# Designing a minibinder against a bacterial octanoyltransferase

Target octanoyltransferase: MLWCKAMIIVDLGRVSYDEGLFRQKKTHNERVAGRTGDTVILLEHDPVITIGKSGGEEDLLVPKENIFERGIDVRSVNRGGKITCHYPGQLVVYPIIDLSGYENDIHAFVYNLEEVIIRTLADFKVMGERISGLRGIFVGNNKIAAIGIEVRKAVTMHGFAFNVVEDCSLYSLFIPCGIRDKGITFLESCVGPDTEFDMGMVKERVLHHFSDIFQEDIK

Starting minibinder: LFDDDIYIQLDFDDDADENGKGRLYYSVIYKDPDTGEWKEYKLPVSYDDDGNPKYPNLYDIIEEALQ

Backbone model:
Amino acid sequence: MLWCKAMIIVDLGRVSYDEGLFRQKKTHNERVAGRTGDTVILLEHDPVITIGKSGGEEDLLVPKENIFERGIDVRSVNRGGKITCHYPGQLVVYPIIDLSGYENDIHAFVYNLEEVIIRTLADFKVMGERISGLRGIFVGNNKIAAIGIEVRKAVTMHGFAFNVVEDCSLYSLFIPCGIRDKGITFLESCVGPDTEFDMGMVKERVLHHFSDIFQEDIK
Amino acid sequence: LFDDDIYIQLDFDDDADENGKGRLYYSVIYKDPDTGEWKEYKLPVSYDDDGNPKYPNLYDIIEEALQ
Repeated sequence: MLWCKAMIIVDLGRVSYDEGLFRQKKTHNERVAGRTGDTVILLEHDPVITIGKSGGEEDLLVPKENIFERGIDVRSVNRGGKITCHYPGQLVVYPIIDLSGYENDIHAFVYNLEEVIIRTLADFKVMGERISGLRGIFVGNNKIAAIGIEVRKAVTMHGFAFNVVEDCSLYSLFIPCGIRDKGITFLESCVGPDTEFDMGMVKERVLHHFSDIFQEDIK
Repeated sequence: LFDDDIYIQLDFDDDADENGKGRLYYSVIYKDPDTGEWKEYKLPVSYDDDGNPKYPNLYDIIEEALQ
């Protein structure tokens, strides 16, 4: 039987930013070498604010010292984009996928990630939308998920951060995504009072839509 | 050109304009073969008249950046 594409799922639970970065880089190297298949890493990070290559400390609303005093890390990182945050209750998804199996089409890849998020929101009766010229998924005028992608040797890194559990504490410390006329929101803030959910249910729906859209079996 | 000397990031040039004019681009980061210095070429995400991406895949993006 010829080997067919199958998606490997790695759920790390809650990890530091550094552990998440290490696991991404390790998995990326192994995927490039052909030692593993396409992998989707799920995690939640310890509280951290990250500043990408297009951003700066000018997007912080308070001094870094005050942020550190709250037990929140602030990092300049080598991803594209500006400032964002990660926190326990935000689902982070890192797809480590060889785009050679997808016609090297980064546009389709990003569109498919957006579809995963939109279809997951729909399972909870929340309408997520793309906004032309902006990256991420919005509910009304509020960003609910951030998307950032790097591709090296045709293999992806990073992915998306999906605001599941409501927690505004880190978002009060900076200007989100650098877009002043857009707010932020959370799945918990958008669902109706009769809609049951937890992080496990959200992960299950994300993985279902990932499998369906990318047409890969889950291992 | 899928080696250690090149990679692509999806990035967003948000000048914080209240008109909402942010711009998506591919940041192509590569090592200049003549100087050995890392350089960045910013390729705006753009579409043809039919709504299809002008640079649909990694090869097209890299070719445009390195021409």

All structures and changes in binding described here come from computation, not from measurement.

## The first two strands and their surroundings

Q: What do D3T+Y26F, in the binder's opening loop and second strand, do to the starting design?

A: Predicted affinity increases, and this mutant becomes the current lead. Without the hydroxyl, F26 loses a hydrogen bond to target H107 but still rests against target I106 and H107, suggesting that the ring is sufficient here. Position 3 only grazes target K153 before and after. Neither mutation can be credited alone.

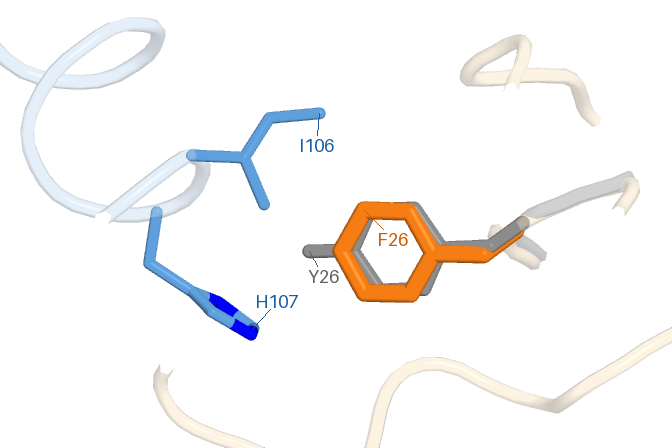
Y26F beside target I106 and H107, with the old side chain gray, the new one orange and target residues blue. Dashes in these pictures mark polar contacts in a single prediction; only those that persist from model to model count as bonds in the text.

Q: How does the lead respond to the loop mutations F2V+Y55L?

A: The mutant is predicted to bind far worse. In the lead, F2 lies against target K153 and A154, and the Y55 backbone hydrogen-bonds to target H107. The mutant yields no reliable model of the complex, so contacts cannot explain the loss.

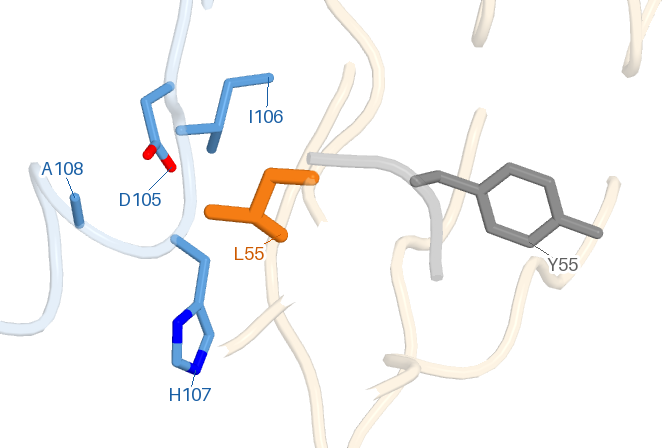
Y55L near target D105, I106, H107 and A108.

Q: What about I8Q+D11N, both in the first strand?

A: The calculation strongly disfavors them. The lead's I8 pairs backbone to backbone with target V151, while D11 touches target G80 and hydrogen-bonds to the G81 backbone. Losing a hydrophobic side chain or a negative charge could matter, but the mutant's placement is too uncertain to tell.

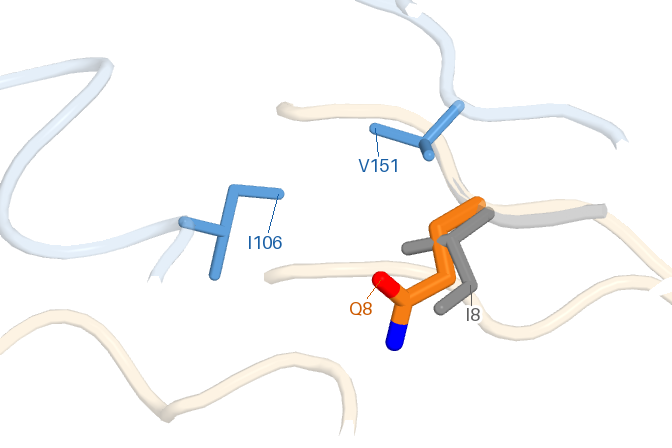
I8Q beside target I106 and V151.

Q: What happens with Y7E+L58Y, in the first strand and the helix?

A: Predicted affinity decreases sharply. Y7 lies against target E150 and R152 and hydrogen-bonds to target N78, whereas E7 puts a negative charge beside E150, probably causing repulsion. Y58 keeps most of the leucine's contacts, leaving target L99 and reaching target K153.

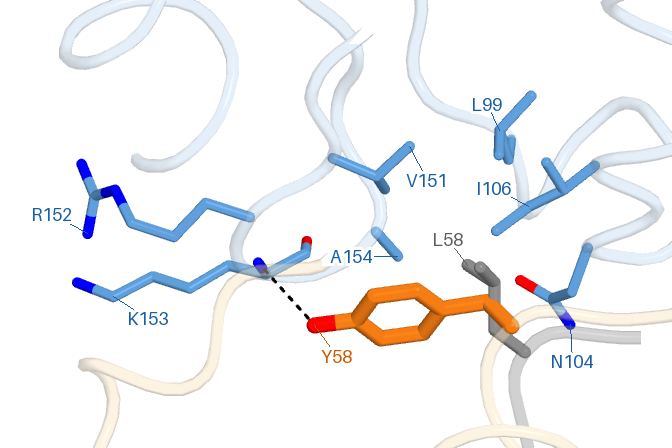
L58Y among target L99, N104, I106, V151 and K153.

## Around target R135 and H107

Q: What is the effect of D14E+L24E, in a loop and the second strand?

A: The pair is computed to be favorable and joins the current lead. Where L24 merely touches target G133 and R135, E24 forms a salt bridge with R135. Position 14 keeps its salt bridge to target K82. The new charge pair is a plausible source of the gain, though it is not tested alone.

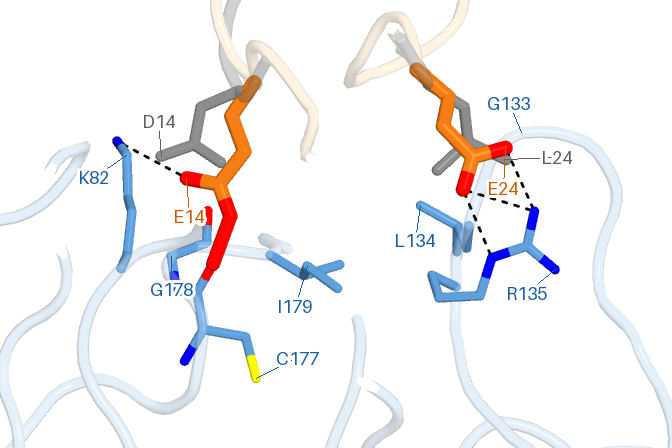
D14E+L24E with target K82, G133, R135 and G178.

Q: How does F2L+F12I+P56T fare, changing two loops and the first strand?

A: It is predicted to bind better, and all three mutations are carried forward. Position 12 moves from target I179 to G133, L134 and R135. T56 hydrogen-bonds to target D105, pairs with the I106 backbone and leans on H107. Threonine offers a hydroxyl and a backbone NH, both absent from proline, which may contribute. L2 remains peripheral.

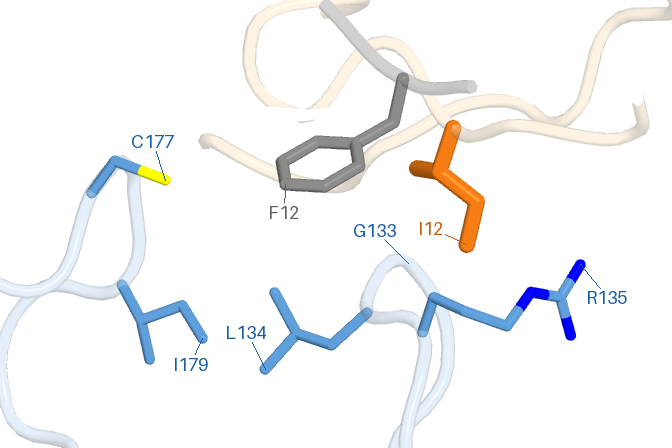
F12I with target G133, L134, R135 and I179.

Q: What follows from E24Y+S27G in the second strand?

A: A large decrease in predicted affinity. Y24 hydrogen-bonds to the backbone of target L134 but gives up the glutamate's salt bridge to target R135 and hydrogen bond to H107. G27 loses only a faint contact with target K53, although glycine may also loosen the strand.

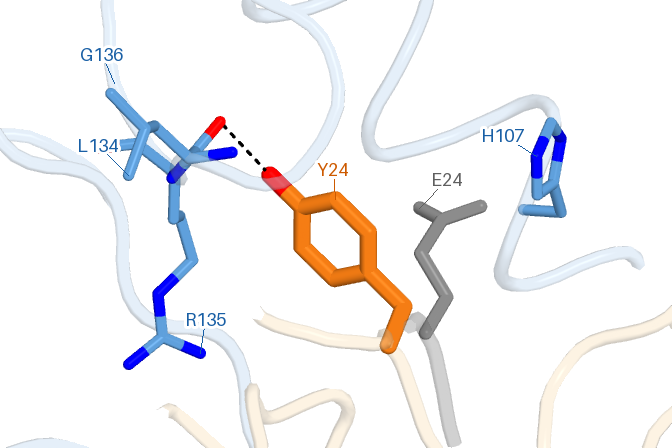
E24Y near target H107, L134 and R135.

## The start of the helix and the strands

Q: What do I29E+L58Y, in the second strand and the helix, do?

A: Predicted affinity is essentially unchanged, and the lead stays. E29 gains a salt bridge to target K53 but sits near the like-charged target E150, and binder E40 loses its own bridge to K53. Y58 again trades target L99 for K153. These effects may cancel. The apparent tolerance of Y58 points toward Y7E as the earlier liability.

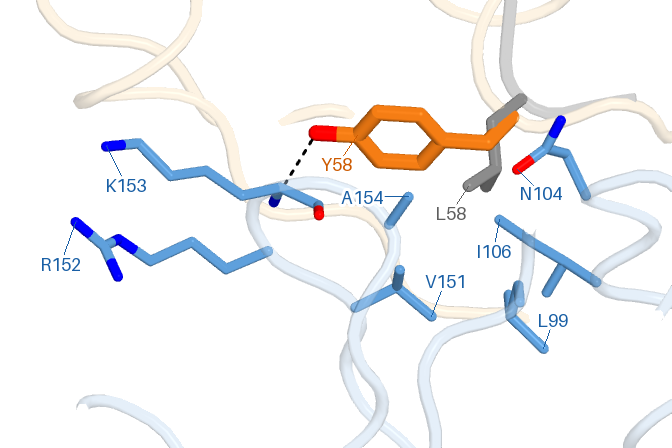
L58Y with target L99, I106, V151, K153 and A154.

Q: And E14D+N57L+L58E, in two loops and the helix?

A: This mutant is computed to be highly unfavorable, and the binder shifts on the target. L58 nestles among target L99, I106, V151 and A154, whereas E58 makes no lasting contact, and L57 takes over the backbone pairing with target N104. A charge probably suits this hydrophobic patch poorly. D14 only brushes target K82.

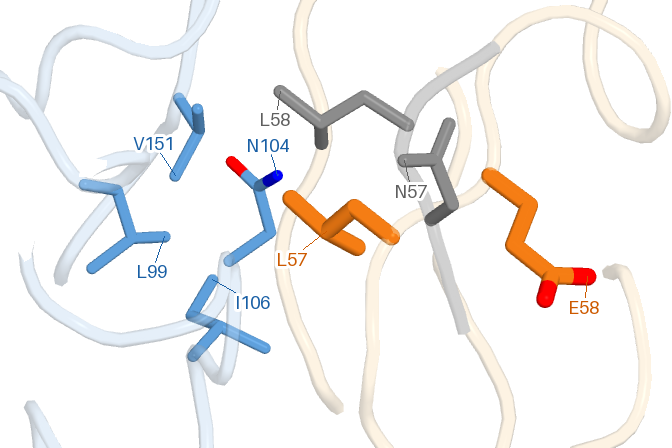
N57L+L58E near target L99, N104, I106 and V151, with the old binder superimposed on the new pose.

Q: How does L10D+Y59E, in the first strand and the helix, compare with the lead?

A: It is predicted to bind worse. D10 gains a salt bridge to target R135 but places a carboxylate against the target's hydrophobic I106 and V110, where shedding water may cost more than the bridge returns. E59 also loses most of the tyrosine's contact with target N104.

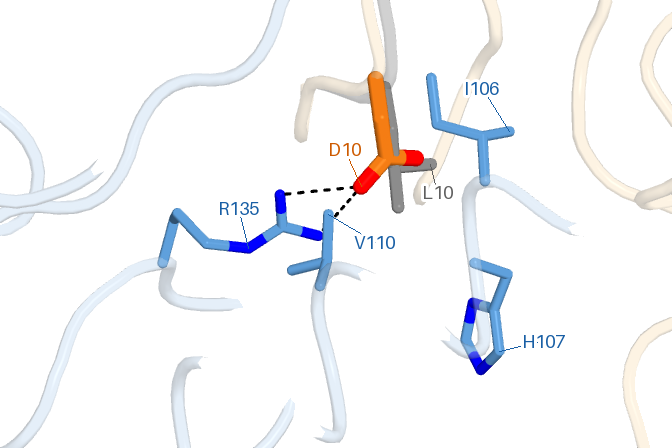
L10D among target I106, H107, V110 and R135.

Q: What comes of Y7F+I8H+L58K in the same two segments?

A: Predicted affinity decreases greatly. K58 keeps its hold on target N104 but leaves the hydrophobic patch. F7 retains target R152 while losing E150 and M157, and H8 preserves the backbone pairing with target V151. Binder Q9 also loses hydrogen bonds to target K53 and N78, so the cost is possibly shared.

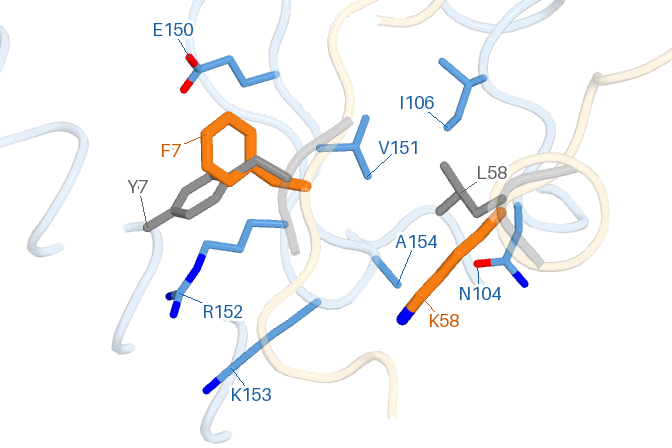
Y7F+L58K with target N104, I106, E150, V151 and R152.

## The strands and their connecting loops

Q: What does L10Q+E14W+I29L do across the first two strands and the loop between them?

A: It is strongly disfavored by the calculation. Q10 pairs with the backbone of target I149 and touches R135 but abandons the leucine's contacts with target H107 and V110, a possible cause. W14 spreads over target K82, L134 and I179 without rescuing the mutant, and L29 hardly reaches target K53.

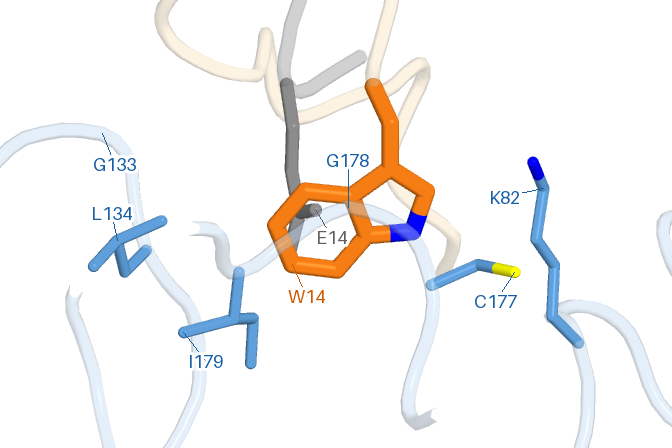
E14W beside target K82, L134 and I179.

Q: What about I8M+L10R+E14D, in the first strand and the following loop?

A: The mutant is predicted to bind much worse. R10 still touches target V110 but loses H107, and its charge may be ill suited to a site near target R135. M8 adds contact with target I106, while position 14 moves from target L134 to K82. Their separate effects are unknown.

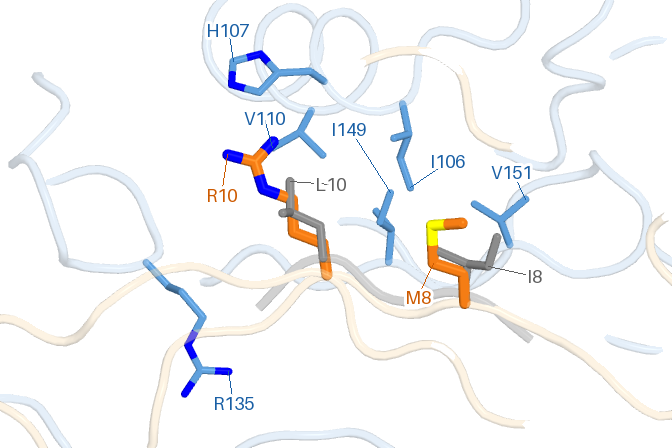
I8M+L10R with target I106, H107, V110, R135 and V151.

Q: How do E24F+E40F, in the second and third strands, affect the lead?

A: They are computed to be very unfavorable. F24 rests against target R135 but cannot pair with its charge, and F40 loses the salt bridge to target K53 with no steady contact in its place. Rings seem poor substitutes for acids here.

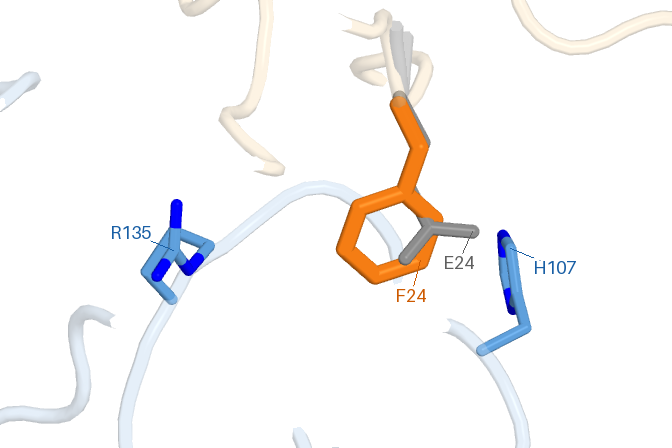
E24F beside target H107 and R135.

Q: What is the result of E24M+P53F, in the second strand and a loop?

A: Predicted affinity decreases steeply. M24 only skims target G133, forfeiting the glutamate's bonds to target R135 and H107. F53 touches target H107 as proline does, so position 24 is the likelier cause.

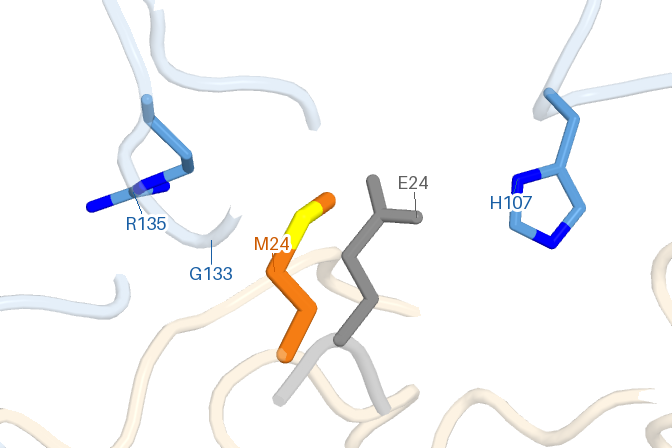
E24M near target H107, G133 and R135.

## What this target wants from a binder

The best design carries F2L+D3T+F12I+D14E+L24E+Y26F+P56T and is predicted to bind far better than the start, with a confidently modelled interface.

Its sequence: LLTDDIYIQLDIDEDADENGKGREYFSVIYKDPDTGEWKEYKLPVSYDDDGNPKYTNLYDIIEEALQ

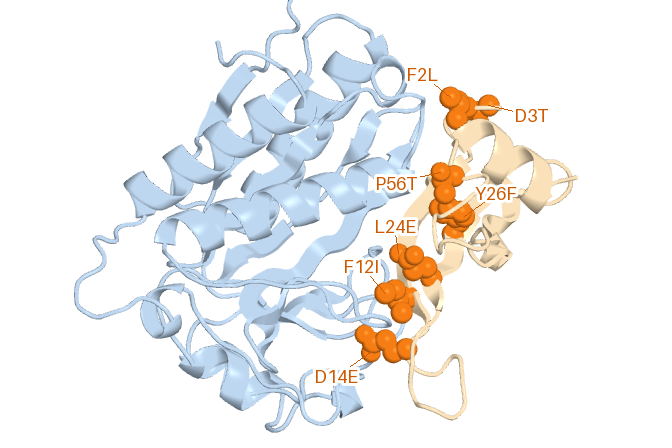
The whole final complex, with the target pale blue, the binder pale orange and mutated side chains as orange spheres.

The predictions favor a first strand that pairs with target V151 through the I8 backbone, with tyrosine at 7 against target E150, R152 and M157, and hydrogen-bonding side chains at 9 and 11. They also favor hydrophobic side chains at binder L10 against target V110, I12 against target L134, F26 against target I106, and L58 in the target patch of L99, I106, V151 and A154, where tyrosine may also be tolerated.

Around these, the favored design pairs acids with target bases: E24 with R135, E40 with K53, and D4 with R152 and K153. Binder T56 adds hydrogen bonds to target D105 and I106.

The calculations disfavor mutants with polar or charged residues at 10, a charge at 58, an acid at 7, or an aromatic or hydrophobic replacement for E24. Because every mutant combines mutations, these preferences are inferences, best supported where they recur, at binder positions 10, 24 and 58.